The target is 1857_t:CDS:1 from Diversisporales, or possibly one domain of it.

Target sequence: MYFRYINEEHPGITIEQITGKATELEVESCENISSVKRKFQDKEGIEPENQRLIFKDKPLDDKKMLSEYNIKNGDTLHLVVRLRGGSN

Starting minibinder sequence: SELRRVATRVLEEIAQRVDALAEFREKIGPLPEKASEEIEEVIKEMFKEGKKIKEEAEKRGMTPEEIEEKLRKDVKDKDINRAIKILKAAQ

In silico complex, binder last:
């Protein structure tokens, strides 16, 4: 009977930072990447423009939806915080 | 402390390398599955190294010299250079 409890869990993903810190976010498949970055900002305080989200080999485009990358409940996204102080 | 400062610098360097790789990947577009899998593995390894360095620094089993050696050994450009070669060849 356990196949019926699936609808009782909130959909979610994990955002893993380079430090190994993992942050869980509640998200919908039709949600775009900019919305995900804002939810992460609400939890961790990092501005969306400084967030680079990556799934598998692909950086994620702010205007696209999670479903466009085939990101599903339980998947892990990788995050690096952009450091713009380099060669300038 | 000194140990935390060195570990933070190593983690920041790893992050900069992943960001540079992602920037290249963003410009290329679709890749053959094998090339995509290789890039994915490079990214996974960079995050794995970051976690490992953070854990070792937290356990305080590393001196500043050991962290510097790990930076030189584990954050060398070998896998990143290979990933960049793959991406450039796909252009």

Every structure and every change in binding here is a computed prediction, not a measurement.

Q: If the binder carries serine in place of Leu11, is its binding predicted to get stronger?

A: No, it is predicted to weaken sharply. Leu11, on the binder's first helix, only grazes the target's Ile18 and Thr19, while serine hydrogen-bonds to the backbone of target Val81. Other contacts shift too: binder Thr8 and Glu12 reach the target's Leu83 and Arg82, respectively, but binder Glu26 loses its salt bridge to target Arg52, and some packing nearby goes with it. The starting sequence remains the working design.

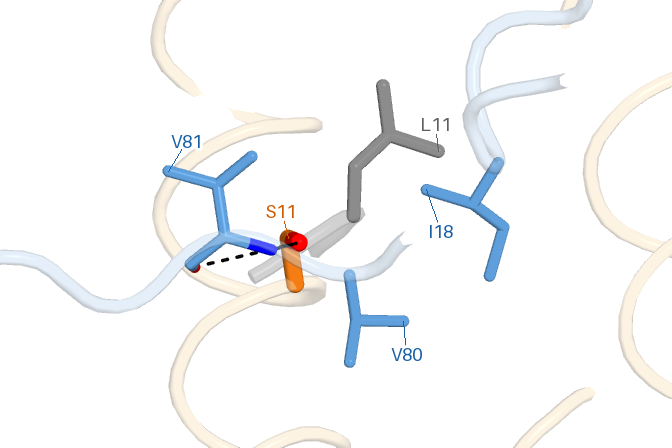
Serine (orange) in place of Leu11 (gray), with the old binder laid onto the new pose and target Ile18, Val80 and Val81 in blue. Only one of the repeated predictions is pictured each time, with dashes for its possible hydrogen bonds; the text counts only contacts that most of the models share.

Q: Suppose aspartate stands in place of Glu40. Does the model make this a poorer binder?

A: Yes, a much poorer one is predicted. Glu40, on the second helix, rests against the target's Lys56 and Asp57, but the variant has no reliable docking position. The shorter side chain may hold its negative charge uncomfortably close to Asp57, where glutamate has the reach to turn away.

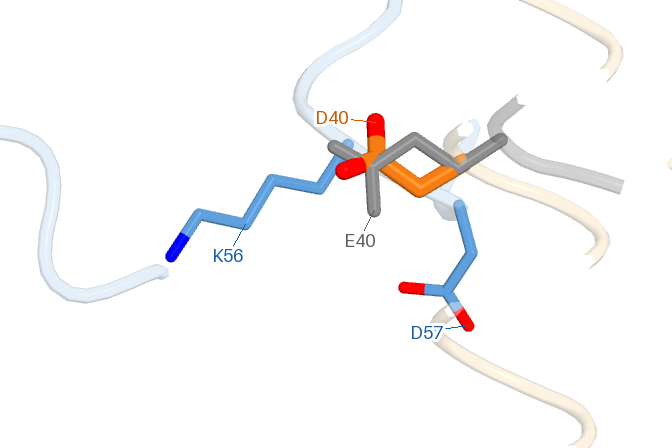
Aspartate in place of Glu40, beside target Lys56 and Asp57.

Q: Is glutamate in place of Gln16 expected to help or hurt the interaction?

A: Help, by the prediction, and this variant becomes the working design. Gln16, on the first helix, lies against target Leu83, whereas glutamate has no consistent partner in this round. Elsewhere, binder Lys54 settles against target Thr19. The added negative charge might suit the target's nearby arginines, though no new salt bridge supports that idea.

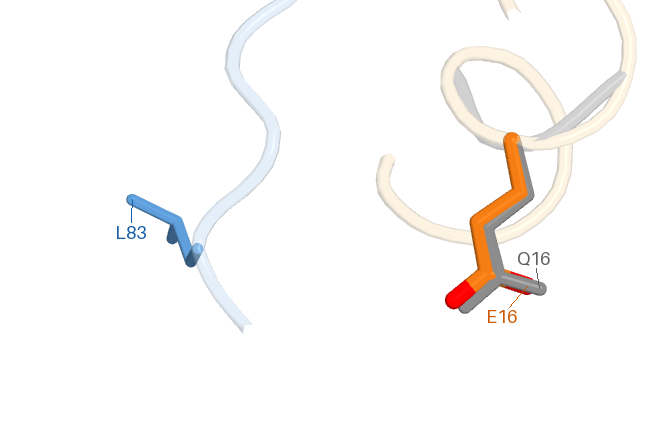
Glutamate in place of the binder's Gln16, near target Leu83.

Q: True or false: with isoleucine in place of Leu21, the binder is predicted to hold less tightly than the working design.

A: False; predicted binding is roughly equal. Neither residue makes lasting contact with the target from this spot on the first helix, and the two are alike in size and greasiness. The working design keeps Leu21.

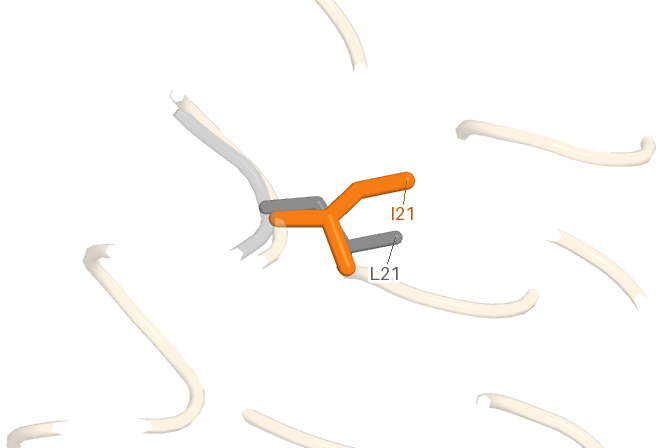
Isoleucine in place of Leu21, with no target residue close enough to draw.

Q: With phenylalanine in place of Glu26, does modelled binding get stronger?

A: No, it weakens in the model. Glu26, on the first helix, touches target Pro59 and forms a salt bridge with target Arg52. The ring keeps the proline contact but has no charge to offer the arginine, the likeliest reason for the drop. A few contacts form elsewhere, while others fade, including that of binder Ala15 with target Val80.

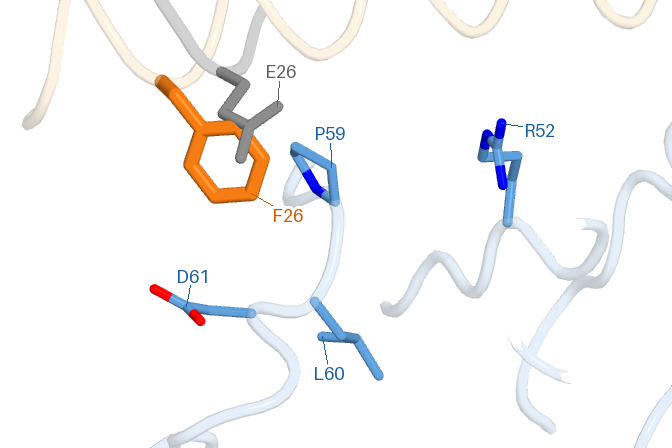
Phenylalanine in place of Glu26, with target Arg52, Pro59, Leu60 and Asp61.

Q: Suppose leucine sits in place of Phe47. Is a poorer binder predicted?

A: Yes, the prediction is far poorer. From the second helix, Phe47 spreads across the target's Glu16, Gln17, Ile18, His78, Leu79 and Val80. Leucine reaches only Ile18 and His78, and the backbone hydrogen bond between binder Lys51 and target Ile18 disappears. Being hydrophobic is apparently not enough to fill this site.

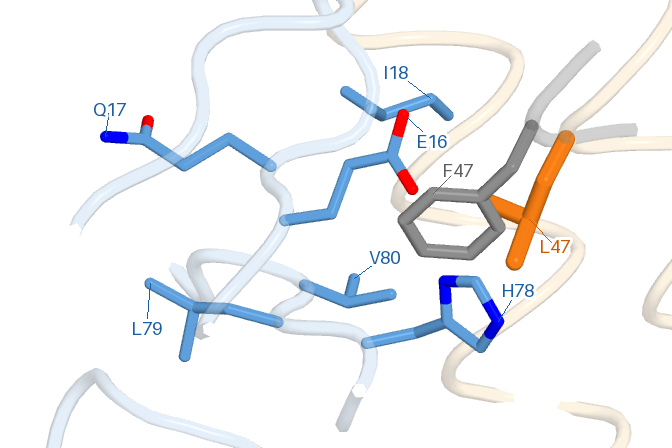
Leucine in place of Phe47, facing target Glu16 to Ile18 and His78 to Val80.

Q: Does glutamine in place of Phe47 help or hurt the computed interaction?

A: It hurts computed binding badly. The ring's broad footprint gives way to a complex the model cannot place with confidence. A flexible, polar side chain is probably a poor cover for the target's Ile18 and Val80.

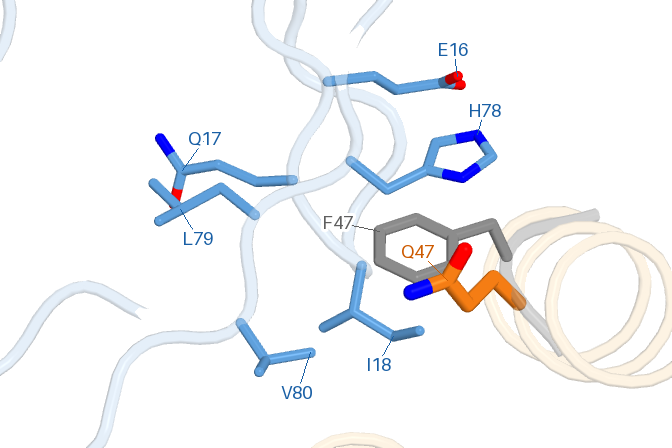
Glutamine in place of Phe47, laid onto the earlier pose beside target Glu16 to Ile18 and His78 to Val80.

Q: True or false: leucine in place of Lys51 gives looser predicted binding than the working design has.

A: True, it is predicted to bind less tightly. Lys51, on the second helix, lies against target Gly20 and makes that backbone-to-backbone hydrogen bond with target Ile18. Leucine merely brushes both, and binder Lys54 lets go of target Thr19. Although binder Arg25 gains a hydrogen bond to the backbone of target Asp57, the lesson seems to be that swapping a side chain can unseat a backbone contact.

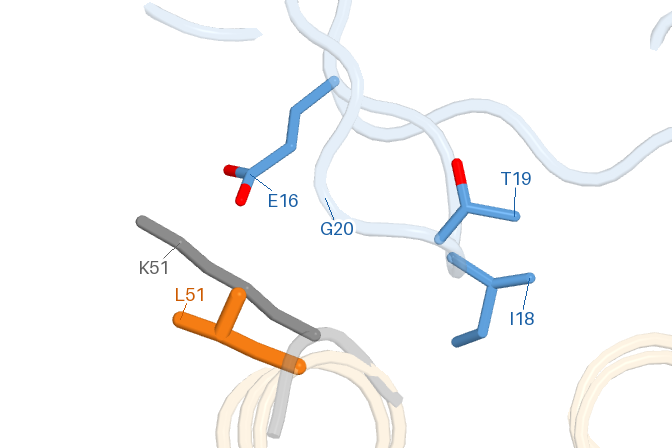
Leucine in place of Lys51, near target Glu16, Ile18, Thr19 and Gly20.

Q: If the binder carries serine in place of Leu11, now alongside its Glu16, is stronger binding expected?

A: No, it is again expected to weaken greatly. This time serine skims the target's Ile18 and Thr19 just as leucine does, with no rearrangement elsewhere, so the contacts do not explain the loss. Leucine may instead support the binder's own fold, which would fit both rounds.

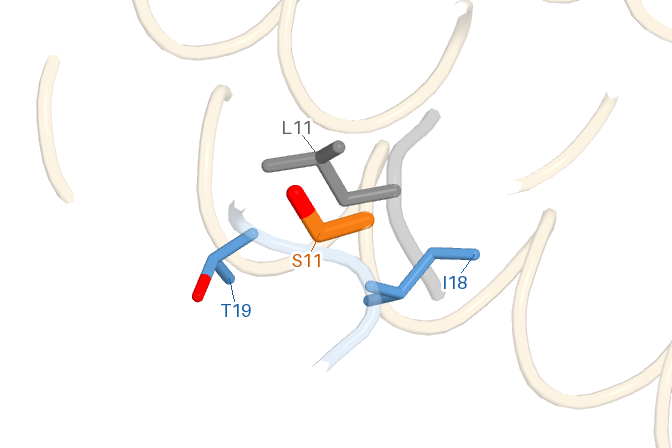
Serine in place of Leu11, next to target Ile18 and Thr19.

Q: Suppose the binder has methionine in place of Phe47. Does it become a poorer binder in the model?

A: Yes, modelled binding is much poorer, and no dependable pose emerges. Methionine is long and nonpolar, but it presumably lacks the flat, rigid surface with which phenylalanine spans the target's strands.

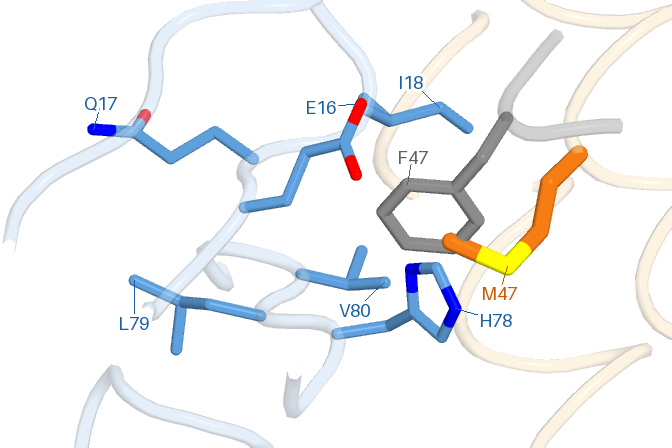
Methionine in place of Phe47, with target Glu16 to Ile18 and His78 to Val80.

Q: Should lysine in place of the binder's Val18 help or hurt, going by the prediction?

A: Hurt, and the predicted loss is large. Val18, on the first helix, nestles against target Val80, while the lysine variant has no convincing placement. A long, charged side chain probably crowds this hydrophobic spot and is costly to shield from water.

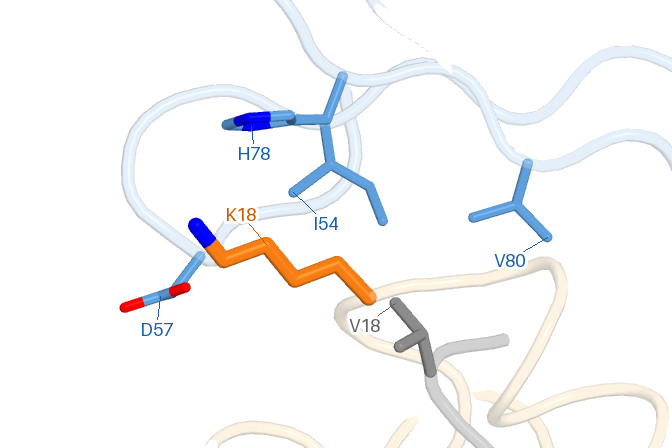
Lysine in place of the binder's Val18, among target Ile54, Asp57, His78 and Val80.

Q: True or false: with leucine in place of the binder's Lys54, modelled binding is looser than in the working design.

A: True, the modelled hold is looser. Both side chains touch target Thr19 from the second helix. Binder Leu11 gains packing on target Ile18, and binder Ala15 loses it on target Val80. These shifts offer no clear cause, though lysine may simply suit a polar edge better.

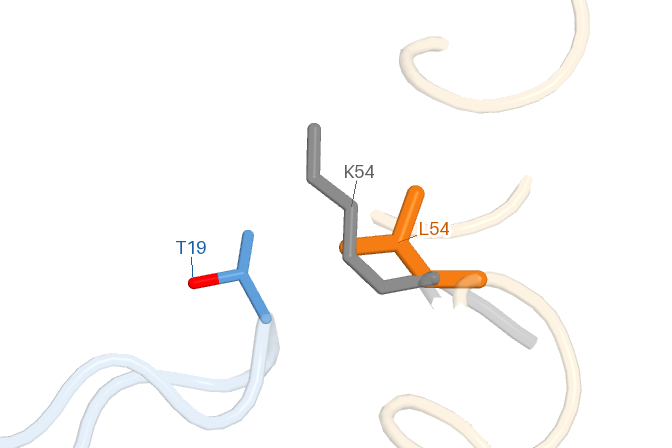
Leucine in place of the binder's Lys54, beside target Thr19.

Q: If asparagine goes in place of Phe47, does predicted binding get stronger?

A: No, predicted binding falls steeply, and the model is unsure where the binder sits. Short and polar, asparagine seems to offer neither the reach nor the nonpolar surface that the ring brings to the target's Ile18 and Val80.

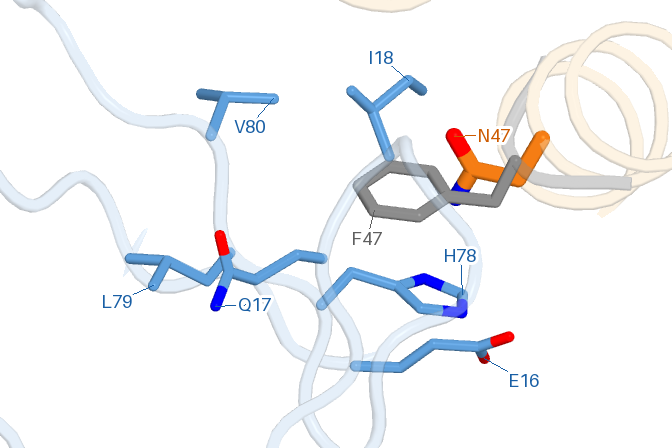
Asparagine in place of Phe47, laid onto the earlier pose near target Glu16 to Ile18 and His78 to Val80.

Q: Suppose valine is present in place of Phe47. Is the binder expected to be poorer?

A: Yes, it is expected to be far poorer, with no trustworthy bound arrangement. Valine is hydrophobic but much smaller than the ring, and likely leaves most of the patch uncovered.

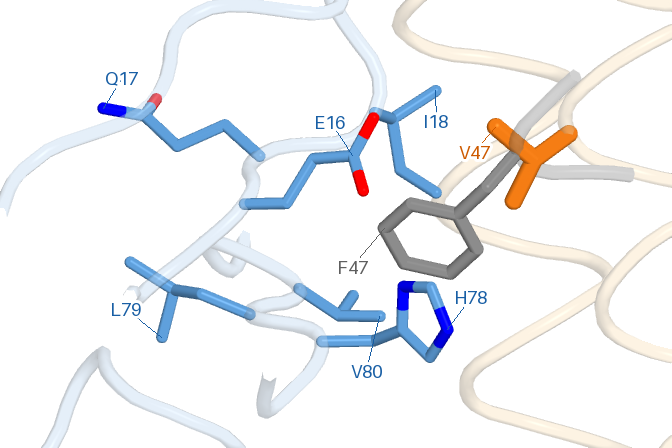
Valine in place of Phe47, opposite target Glu16 to Ile18 and His78 to Val80.

Q: Would threonine in place of Glu40 help or hurt the modelled interaction?

A: It helps in the model, and joins the binder's Glu16 in the working design. Where glutamate only leans on the target's Lys56 and Asp57, threonine keeps the Lys56 contact and hydrogen-bonds to the backbone of Asp57. It also removes a negative charge beside that aspartate. Since aspartate at position 40 fares so badly, the gain probably comes from a neutral hydrogen-bonding group rather than from shortness alone.

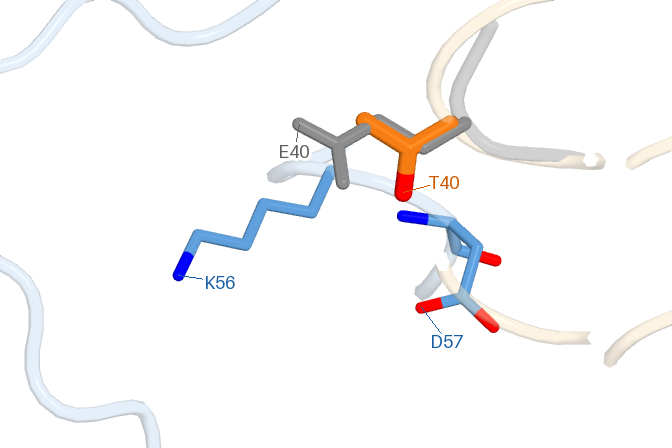
Threonine in place of Glu40, with target Lys56 and Asp57.

Q: True or false: phenylalanine in place of Ile14 is predicted to bind less tightly than the working design.

A: True, far less tightly by the prediction. Ile14, on the first helix, meets target Ile18 in a hydrophobic contact, and the substitution leaves the docking uncertain. The ring may be too bulky for the space available.

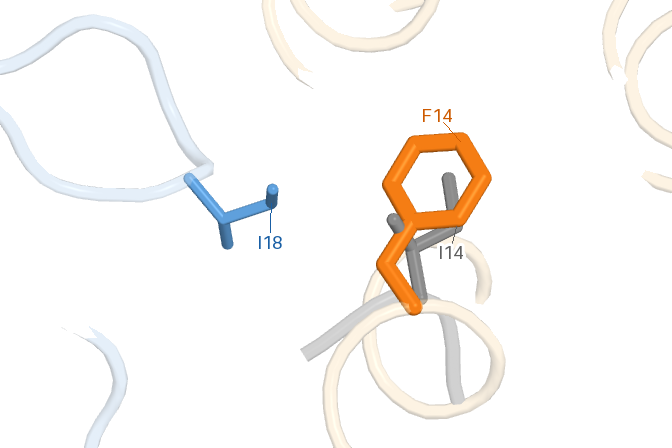
Phenylalanine in place of Ile14, laid onto the earlier pose beside target Ile18.

Q: If the binder carries valine in place of Ala22, does computed binding get stronger?

A: No, computed binding is much weaker. From the first helix, Ala22 tucks against the target's Arg52, Ile54 and Pro59. Valine keeps Ile54 and Pro59 but loses Arg52. Binder Ile43 now touches target Asp57, and binder Arg25 sits near the like charge of target Lys58. The branched side chain plausibly disturbs a close fit, and it is also less comfortable in a helix.

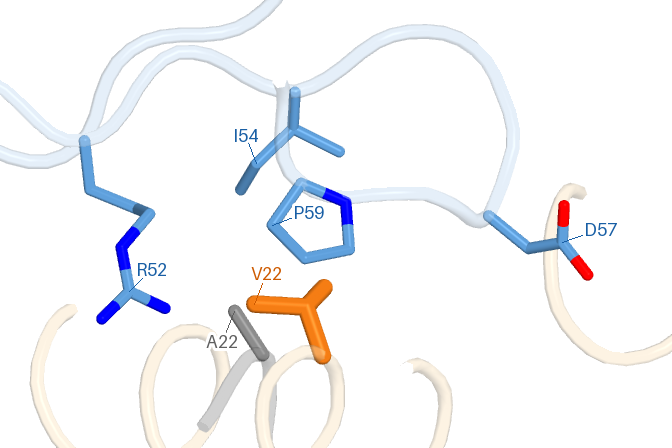
Valine in place of Ala22, among target Arg52, Ile54, Asp57 and Pro59.

Q: Suppose lysine stands in place of Arg25. Does that make for a poorer binder in the prediction?

A: Yes, a far poorer one is predicted, without a settled pose. Arg25, on the first helix, lies against the target's Asp57 and Pro59 and forms a salt bridge with Asp57. Lysine keeps the charge, so arginine's flat head and extra hydrogen-bond donors are probably what count.

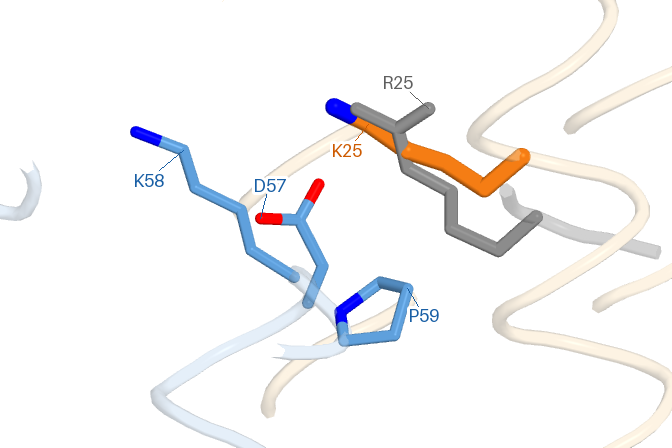
Lysine in place of Arg25, near target Asp57, Lys58 and Pro59.

Q: Is leucine in place of Met46 predicted to help or hurt?

A: It is predicted to hurt. Both residues, on the second helix, make only glancing contact with target Ile18, so the interface does not account for the difference. Packing within the binder may be responsible.

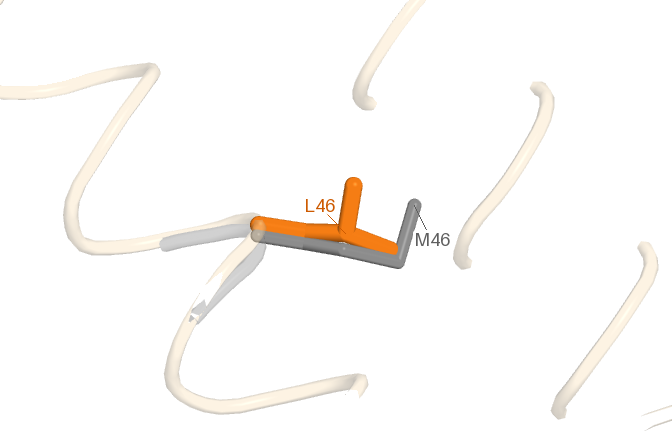
Leucine in place of Met46, with no target residue near enough to be drawn.

The best design overall carries two substitutions, glutamate in place of Gln16 and threonine in place of Glu40. Its predicted binding is far better than the starting design's, and its interface is modelled with confidence. In this model, binder Glu16 does rest against target Leu83.

Final sequence: SELRRVATRVLEEIAERVDALAEFREKIGPLPEKASEEITEVIKEMFKEGKKIKEEAEKRGMTPEEIEEKLRKDVKDKDINRAIKILKAAQ

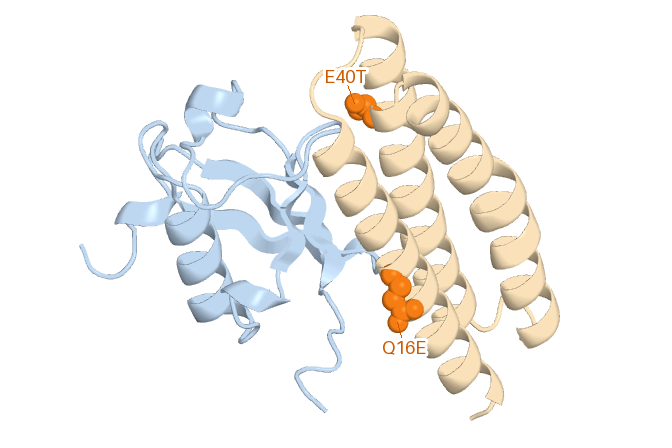
The whole final complex, with the target in pale blue, the binder in pale orange, and the binder's Glu16 and Thr40 side chains as orange spheres.

So what does this target want? The predictions favor a broad aromatic ring at binder position 47, covering the target's Gln17, Ile18 and His78 to Val80; every alternative tried to phenylalanine does far worse. Around it they favor compact nonpolar residues on the binder: Ile14 against target Ile18, Val18 against target Val80, and little Ala22 against target Ile54 and Pro59.

The polar contacts are just as particular. Target Asp57 is best served by binder Arg25 and a neutral Thr40, with Ser36 adding a hydrogen bond. Target Arg52 pairs with binder Glu26 and the untested Asp19, which also reaches target Arg82. The models also prefer the binder's Glu16, and its Lys51 and Lys54 along the target's Ile18 to Gly20.

They argue against extra bulk at binder positions 14 and 22, lysine at 18 or 25, aspartate at 40, and trading Glu26 or either edge lysine for a hydrophobic residue. Leu11 and Met46 are worth keeping too, however lightly they touch the target.